User: Which surface does this antibody Fv cover on its target, a SelT/SelW/SelH family protein from Nitrospirota?

Target sequence: MEISIEYCGACNYRPIASSLAIAIEKDLGIKPLLVHSTEIGALEVRVDNELIFSKKQTDHFPDHAGIIALLRKKK

Starting Fv: VH: EVQLQQSGGELAKPGASVKMSCKSSGYTFTSHFIHWAKQAAGAGLEWIGYIYPSINLIAYNAAFKGKATLAADKSSSTAYMAAAALTSEDSAVYYCARNHGSALLYWGQGTTLTVSS VL: DVLMTQAPLTLPVSLGDQASISCRSSQALVDSDGEIYLEWYLQKPGQSPALLIYKASNLASGVPDRFSGSGSGTDFTLKISRVEAEDLGVYYCFQNLDEPLTFGGGTKLEIK

Advisor: It covers a helical stretch from Gly9 to Ser19, strand residues including His36, and Phe61 in a loop. VH lies against target Asn12, Pro15, Ile16 and Phe61, while VL meets Arg14 and His36. Numbering is sequential along each chain. All structures and binding effects here are inferred by computation, not measured. Each variant is compared with its parent, the best design so far.

User: What does VH L57Y do in CDR-H2?

Advisor: It makes a poorer predicted binder. VH Leu57 rests against target Ile16, whereas the tyrosine variant has no reliable placement. A polar hydroxyl may suit this hydrophobic spot badly.

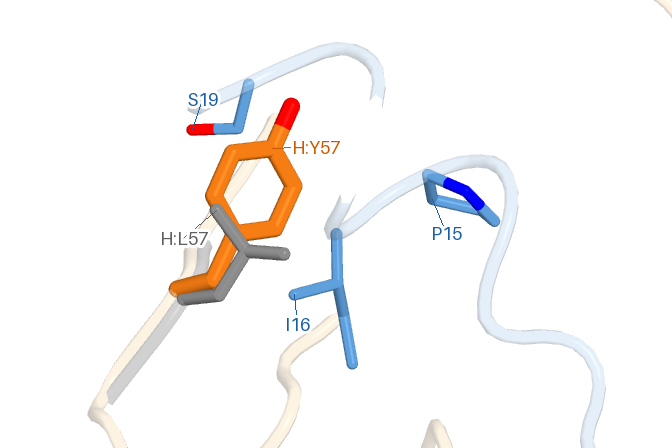
VH L57Y is overlaid on the parent's pose near target Pro15, Ile16 and Ser19, with the old side chain gray, the new one orange and target residues blue. These views use one predicted model apiece and draw its polar contacts as dashes; the text follows the consensus of the predictions, so the two can differ.

User: What about VH F33W and L57A with VL D33S?

Advisor: That variant falls far behind in the prediction. In the parent, VH Phe33 in CDR-H1 lies against target Asn12, Pro15 and Ile16, VH Leu57 meets Ile16, and VL Asp33 in CDR-L1 meets His36. No dependable pose remains. Tryptophan may crowd the helix and alanine may leave a gap, but their effects cannot be separated.

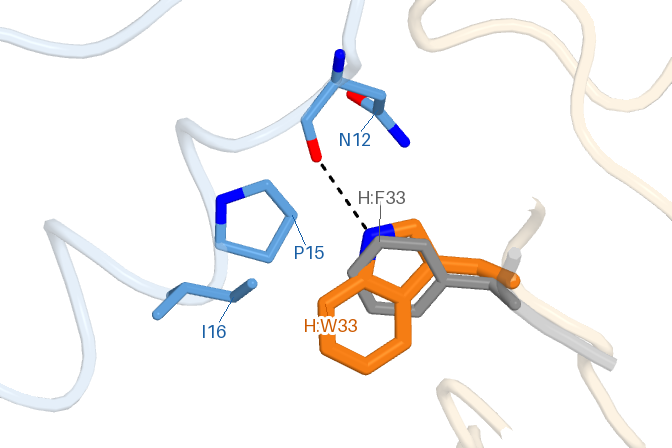
VH F33W is shown with target Asn12, Pro15 and Ile16.

User: And VH Y50H, Y52F and L57M, all in CDR-H2?

Advisor: The prediction is about level, so the parent stays. VH His50 grazes target Pro15 as tyrosine does, and VH Phe52 keeps the packing on Ile16 and Phe61. The longer VH Met57 reaches Pro15 and Ser19 as well as Ile16, but VH Ile55 loses Ile16. These shifts may offset each other.

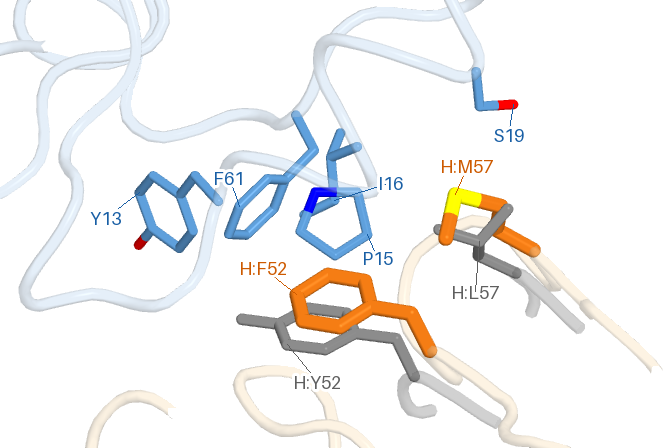
VH L57M and Y52F appear with target Tyr13, Pro15, Ile16, Ser19 and Phe61.

User: How do VH F33M, Y52D, L57V and S102Y fare together?

Advisor: They underperform badly in silico, and the Fv cannot be placed with confidence. The aromatic rings at VH 33 and 52, which both cover target Ile16, disappear, and aspartate brings charge to a hydrophobic patch. Valine shortens VH 57, while tyrosine adds bulk in CDR-H3, where VH Ser102 only brushes target Asn12. Any of these could contribute.

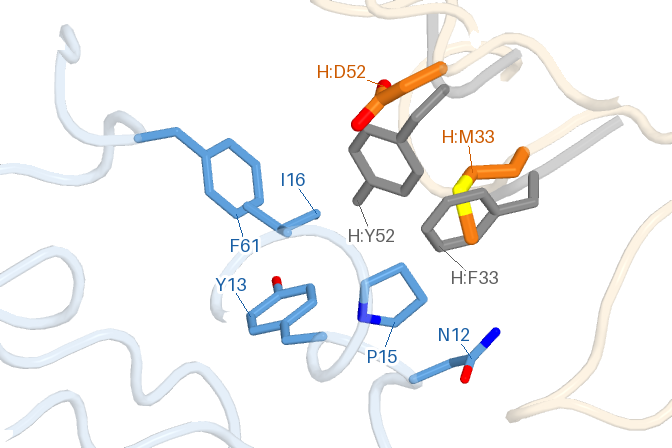
VH F33M and Y52D are laid onto the parent's pose beside target Asn12, Tyr13, Pro15, Ile16 and Phe61.

User: What happens with VH I55F and N99H plus VL D31F and E99F?

Advisor: This is a much poorer predicted binder, with an uncertain pose. Phenylalanine cannot make the salt bridge that VL Asp31 forms with target Arg14, which is one plausible cost. The other replacements enlarge VH Ile55, which lies against target Ile16 and Phe61, and alter VH Asn99 and VL Glu99, which skim Asn12 and Pro15 respectively.

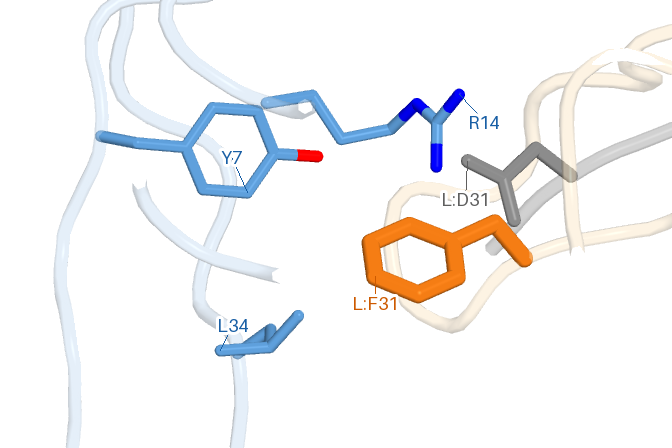
VL D31F is drawn with target Tyr7, Arg14 and Leu34.

User: What of VH F33Y and Y50D with VL D33G?

Advisor: The variant comes out far behind in the prediction and has no trustworthy pose. It adds a hydroxyl to the VH ring that covers target Asn12, Pro15 and Ile16, puts a charge near Pro15, and removes the VL side chain touching His36. Added polarity against the helix may be part of the problem.

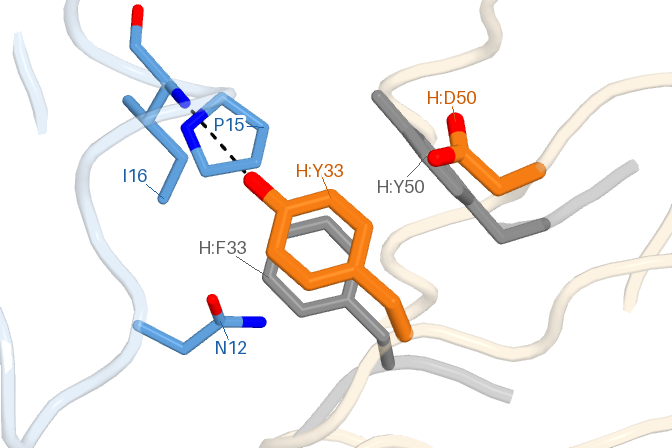
VH F33Y and Y50D are shown beside target Asn12, Pro15 and Ile16.

User: And VH F33I alone?

Advisor: It underperforms heavily in silico. The packing of VH Phe33 on target Asn12, Pro15 and Ile16 gives way to an unresolved pose. Isoleucine is also hydrophobic, so this single replacement suggests that the size and flat shape of the ring matter.

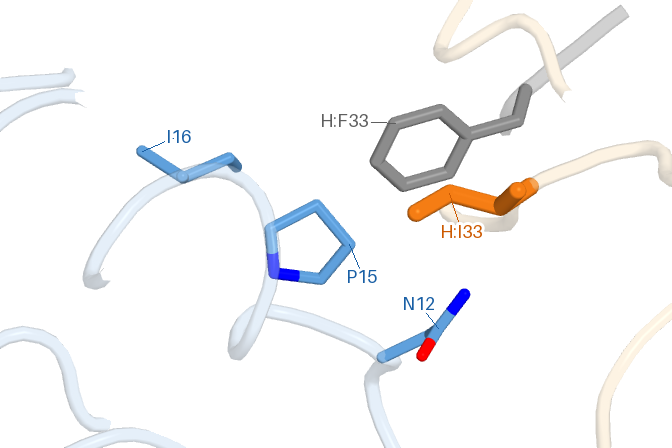
VH F33I appears with target Asn12, Pro15 and Ile16.

User: What comes of VH L57F and S102P with VL S32D and D33N?

Advisor: The result is a far better predicted binder and becomes the parent. VH Phe57 spans target Pro15, Ile16 and Ser19, where leucine reaches only Ile16, and VH Pro102 brushes Gly9 as well as Asn12. VL Asp32 hydrogen-bonds to target Tyr7 and the His36 backbone, where serine has no steady contact. VL Asn33 adds a hydrogen bond to its packing on His36.

Meanwhile, VL Asp31 trades its Arg14 salt bridge for a hydrogen bond to Tyr7, and VH Tyr52 and Ile55 lose Ile16. Broader helix coverage and new strand bonds may both help, but no replacement earns the credit alone.

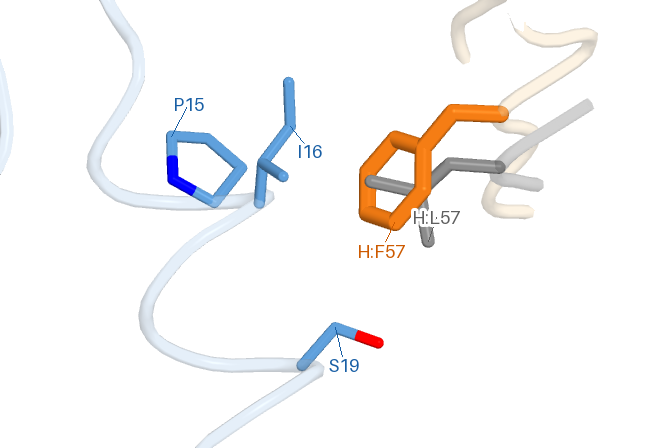
VH L57F is shown with target Pro15, Ile16 and Ser19.

User: How about VH Y50W with VL D32E and L97N?

Advisor: It roughly ties in silico and is not kept. VH Trp50 turns a glancing contact with target Pro15 into packing. The longer VL Glu32 exchanges the Tyr7 and His36 hydrogen bonds for an Arg14 salt bridge and contact with Leu34, and VL Asp31 regains its own bridge. In CDR-L3, VL 97 still bonds to Arg14 through its backbone. The gains and losses appear to balance.

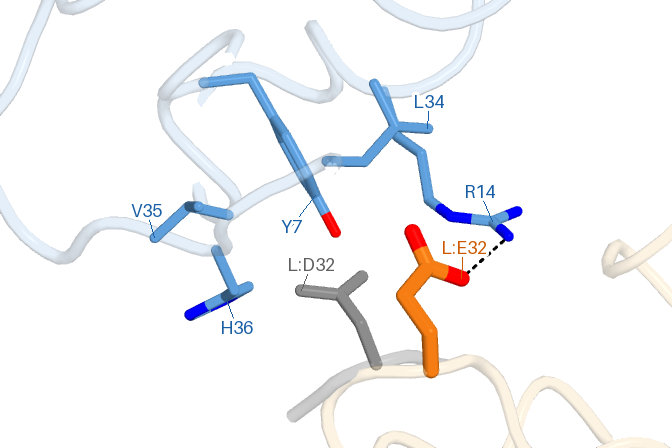
VL D32E is drawn with target Tyr7, Arg14, Leu34, Val35 and His36.

User: What do VH I55L and F57S with VL L97I do?

Advisor: They leave the design far behind in the prediction, without a credible pose. Small, polar serine probably cannot cover target Pro15, Ile16 and Ser19 as VH Phe57 does. The changes in branching at VH 55, beside target Phe61, and VL 97, beside Arg14, are subtler but cannot be cleared of blame.

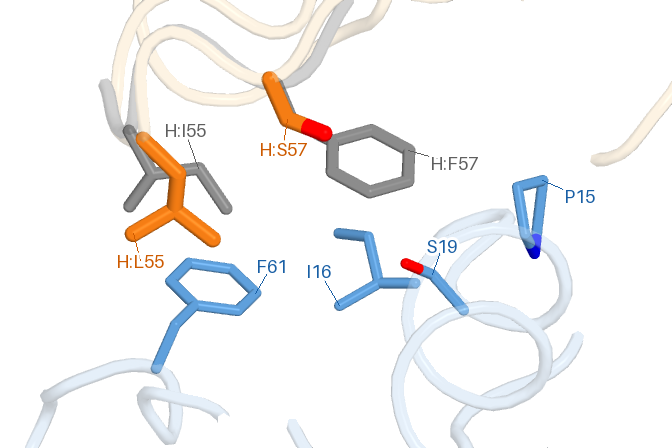
VH I55L and F57S are superimposed on the parent's pose near target Pro15, Ile16, Ser19 and Phe61.

User: And VH Y50I with VL E35A and Y37R?

Advisor: A much poorer predicted binder results, and its placement is unreliable. Alanine removes the side chain that VL Glu35 rests on target His36. VL Tyr37 lightly touches Tyr7, Arg14 and His36, so an arginine there might repel Arg14. VH 50 also loses its ring near Pro15.

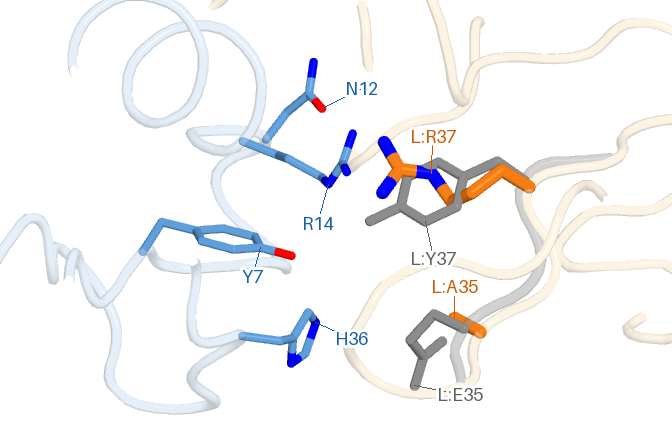
VL Y37R and E35A are overlaid on the parent's pose beside target Tyr7, Asn12, Arg14 and His36.

User: What does VH Y52F do by itself?

Advisor: It holds about even in the prediction, and the parent is unchanged. VH Tyr52 packs against target Phe61, while phenylalanine meets both Phe61 and Ile16. The hydroxyl seems dispensable.

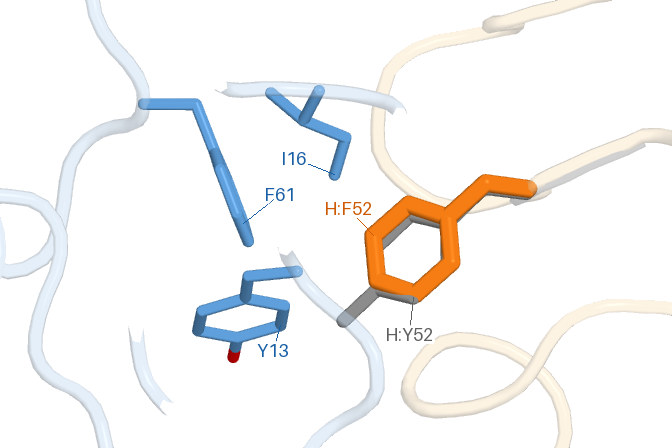
VH Y52F appears with target Tyr13, Ile16 and Phe61.

User: What about VL L101Y in CDR-L3?

Advisor: It outperforms the parent in silico and is carried forward. Leucine has no steady target contact, and tyrosine only grazes target Pro15. Elsewhere, VL Asp31 recovers its Arg14 salt bridge and VL Asn33 gains a hydrogen bond to the Leu34 backbone. The benefit may be indirect, with the larger ring settling neighboring loops.

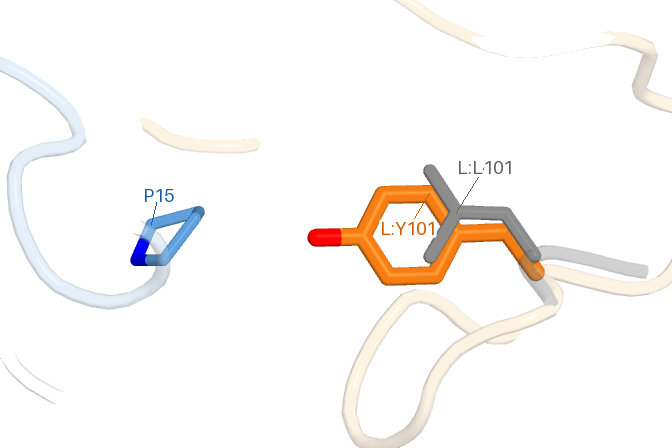
VL L101Y is shown beside target Pro15.

User: How does VH Y52H fare with VL D31N, L97E and E99M?

Advisor: This variant trails far behind in the prediction, with no convincing pose. Histidine is smaller and more polar than VH Tyr52, which in this parent lies against target Tyr13 and Phe61. Neutral asparagine cannot keep the salt bridge from VL Asp31 to Arg14. The CDR-L3 replacements also move a negative charge near Arg14 and Pro15, so the cause is not isolated.

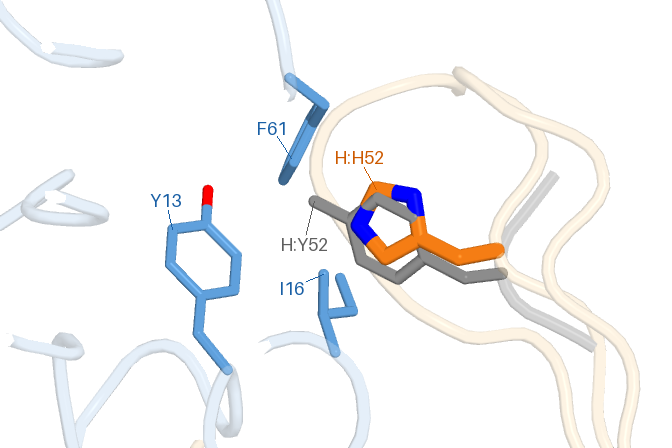
VH Y52H is drawn with target Tyr13, Ile16 and Phe61.

User: And VH S54A, G101S and P102D?

Advisor: Together they make a poorer predicted binder. In CDR-H3, light contacts become hydrogen bonds, from VH Ser101 to the target Gly9 backbone and from VH Asp102 to Asn12. VH Tyr52 also gains Ile16. However, VH 54 loses its faint touch on Phe61, and VL Asp31 loses its Arg14 bridge. The new bonds may not repay those losses or the cost of shedding water from polar groups.

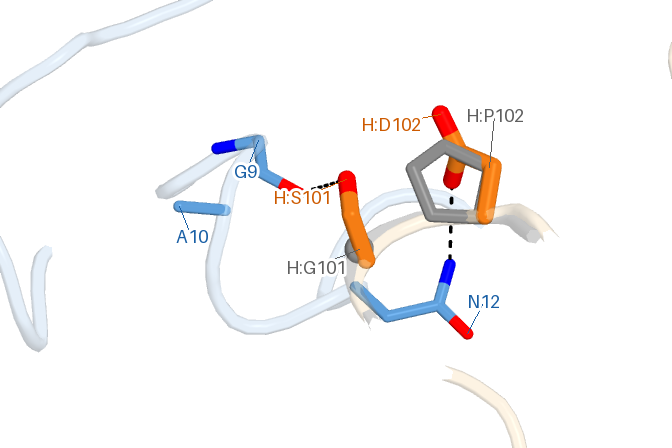
VH G101S and P102D appear with target Gly9, Ala10 and Asn12.

User: What follows from VH I55L and G101N with VL N33W and L97V?

Advisor: The design underperforms by a wide margin in silico. VL Trp33 still touches target His36 but lacks asparagine's contact with Val35 and its hydrogen bonds to the Leu34 and His36 backbone. VL Glu35 loses His36, and VL Tyr37 loses Arg14. VH Leu55 adds Ile16, while VH Asn101 and VL Val97 keep the old contacts. A bulky ring disrupting the CDR-L1 fit is a plausible explanation.

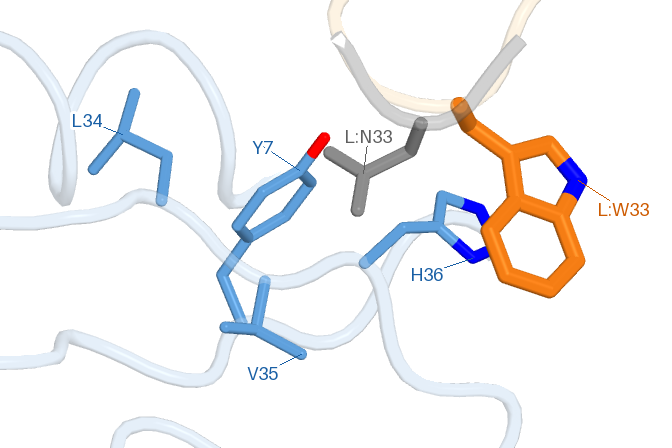
VL N33W is shown with target Tyr7, Leu34, Val35 and His36.

User: What about VH G101R with VL Y37W and L97D?

Advisor: It is a far poorer predicted binder. VL Asp97 adds a salt bridge to target Arg14, but VL Trp37 only skims that residue where tyrosine packs against it. VL Asn33 loses its bond to the His36 backbone, VL Glu35 loses His36, and VH Arg101 lacks glycine's light touch on Gly9. The larger side chains may push the Fv out of position.

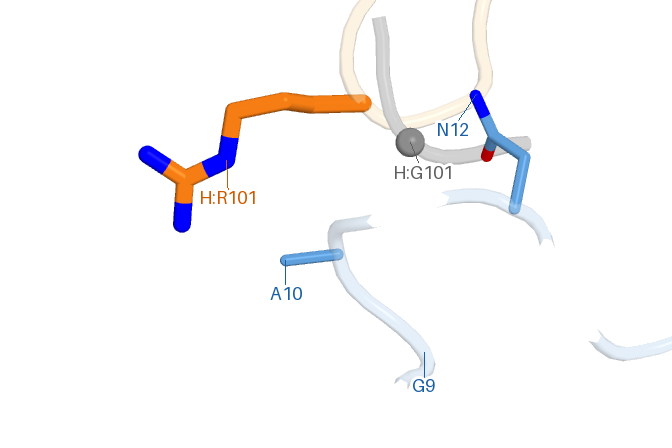
VH G101R is drawn with target Gly9, Ala10 and Asn12.

User: And VH Y52F, S54K and L105G?

Advisor: This variant comes out ahead in the prediction and is kept. VH Phe52 exchanges target Tyr13 for Ile16 while holding Phe61. VH Lys54 packs against Phe61, probably through its long carbon chain, where serine only brushes it. VH 105 has no steady target contact before or after, so contacts cannot explain any part it plays. Y52F alone is neutral in an earlier parent, which hints that the other replacements matter.

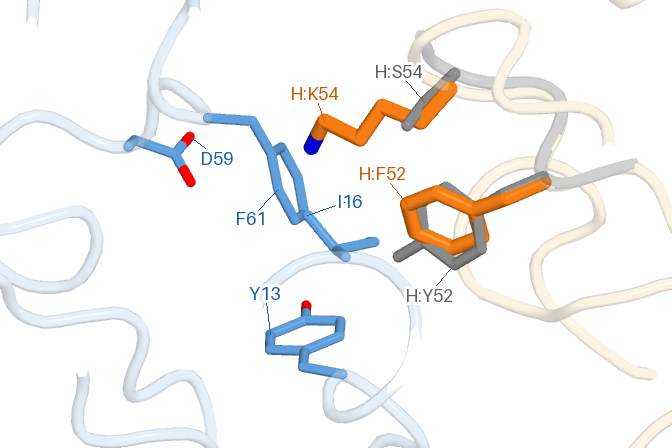
VH Y52F and S54K appear with target Tyr13, Ile16, Asp59 and Phe61.

User: Which design is best overall?

Advisor: That last variant, a far better predicted binder than the start, with a confidently modelled interface. It carries VH Y52F, S54K, L57F, S102P and L105G, and VL S32D, D33N and L101Y.

Final Fv: VH: EVQLQQSGGELAKPGASVKMSCKSSGYTFTSHFIHWAKQAAGAGLEWIGYIFPKINFIAYNAAFKGKATLAADKSSSTAYMAAAALTSEDSAVYYCARNHGPALGYWGQGTTLTVSS VL: DVLMTQAPLTLPVSLGDQASISCRSSQALVDDNGEIYLEWYLQKPGQSPALLIYKASNLASGVPDRFSGSGSGTDFTLKISRVEAEDLGVYYCFQNLDEPYTFGGGTKLEIK

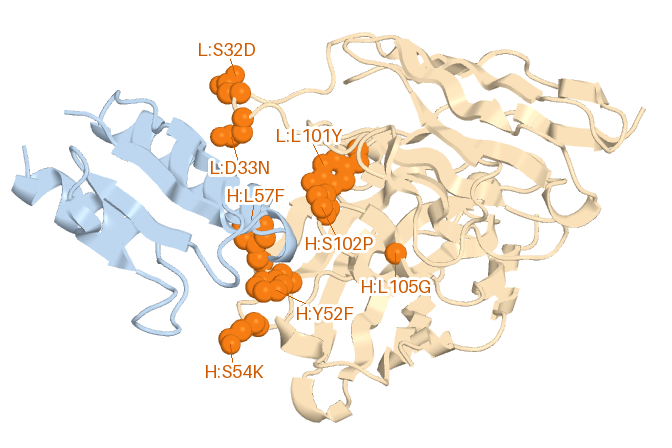
The final complex shows the target in pale blue, the binder in pale orange and side chains that differ from the start as orange spheres.

User: What does this target want from a binder?

Advisor: The predictions favor hydrophobic cover over target Pro15, Ile16 and Phe61. That means phenylalanine at VH 33 and 57, tyrosine or phenylalanine at VH 52, and support from VH Tyr50, Lys54 and Ile55. On the more polar side, they favor VL Asp31 pairing with target Arg14, which also meets VL Tyr37 and the VL 97 backbone. VL Asn33 bonds to the backbone of target Leu34 and His36, with VL Glu35 alongside, and tyrosine at VL 101 seems to help indirectly.

The clearest things to avoid are isoleucine at VH 33 and tyrosine at VH 57. Combined replacements also caution against small side chains at VH 57, larger ones at VH 101 or VL 33, and losing the charge at VL 31. An extra hydrogen bond or salt bridge does not ensure better predicted binding when existing contacts are lost.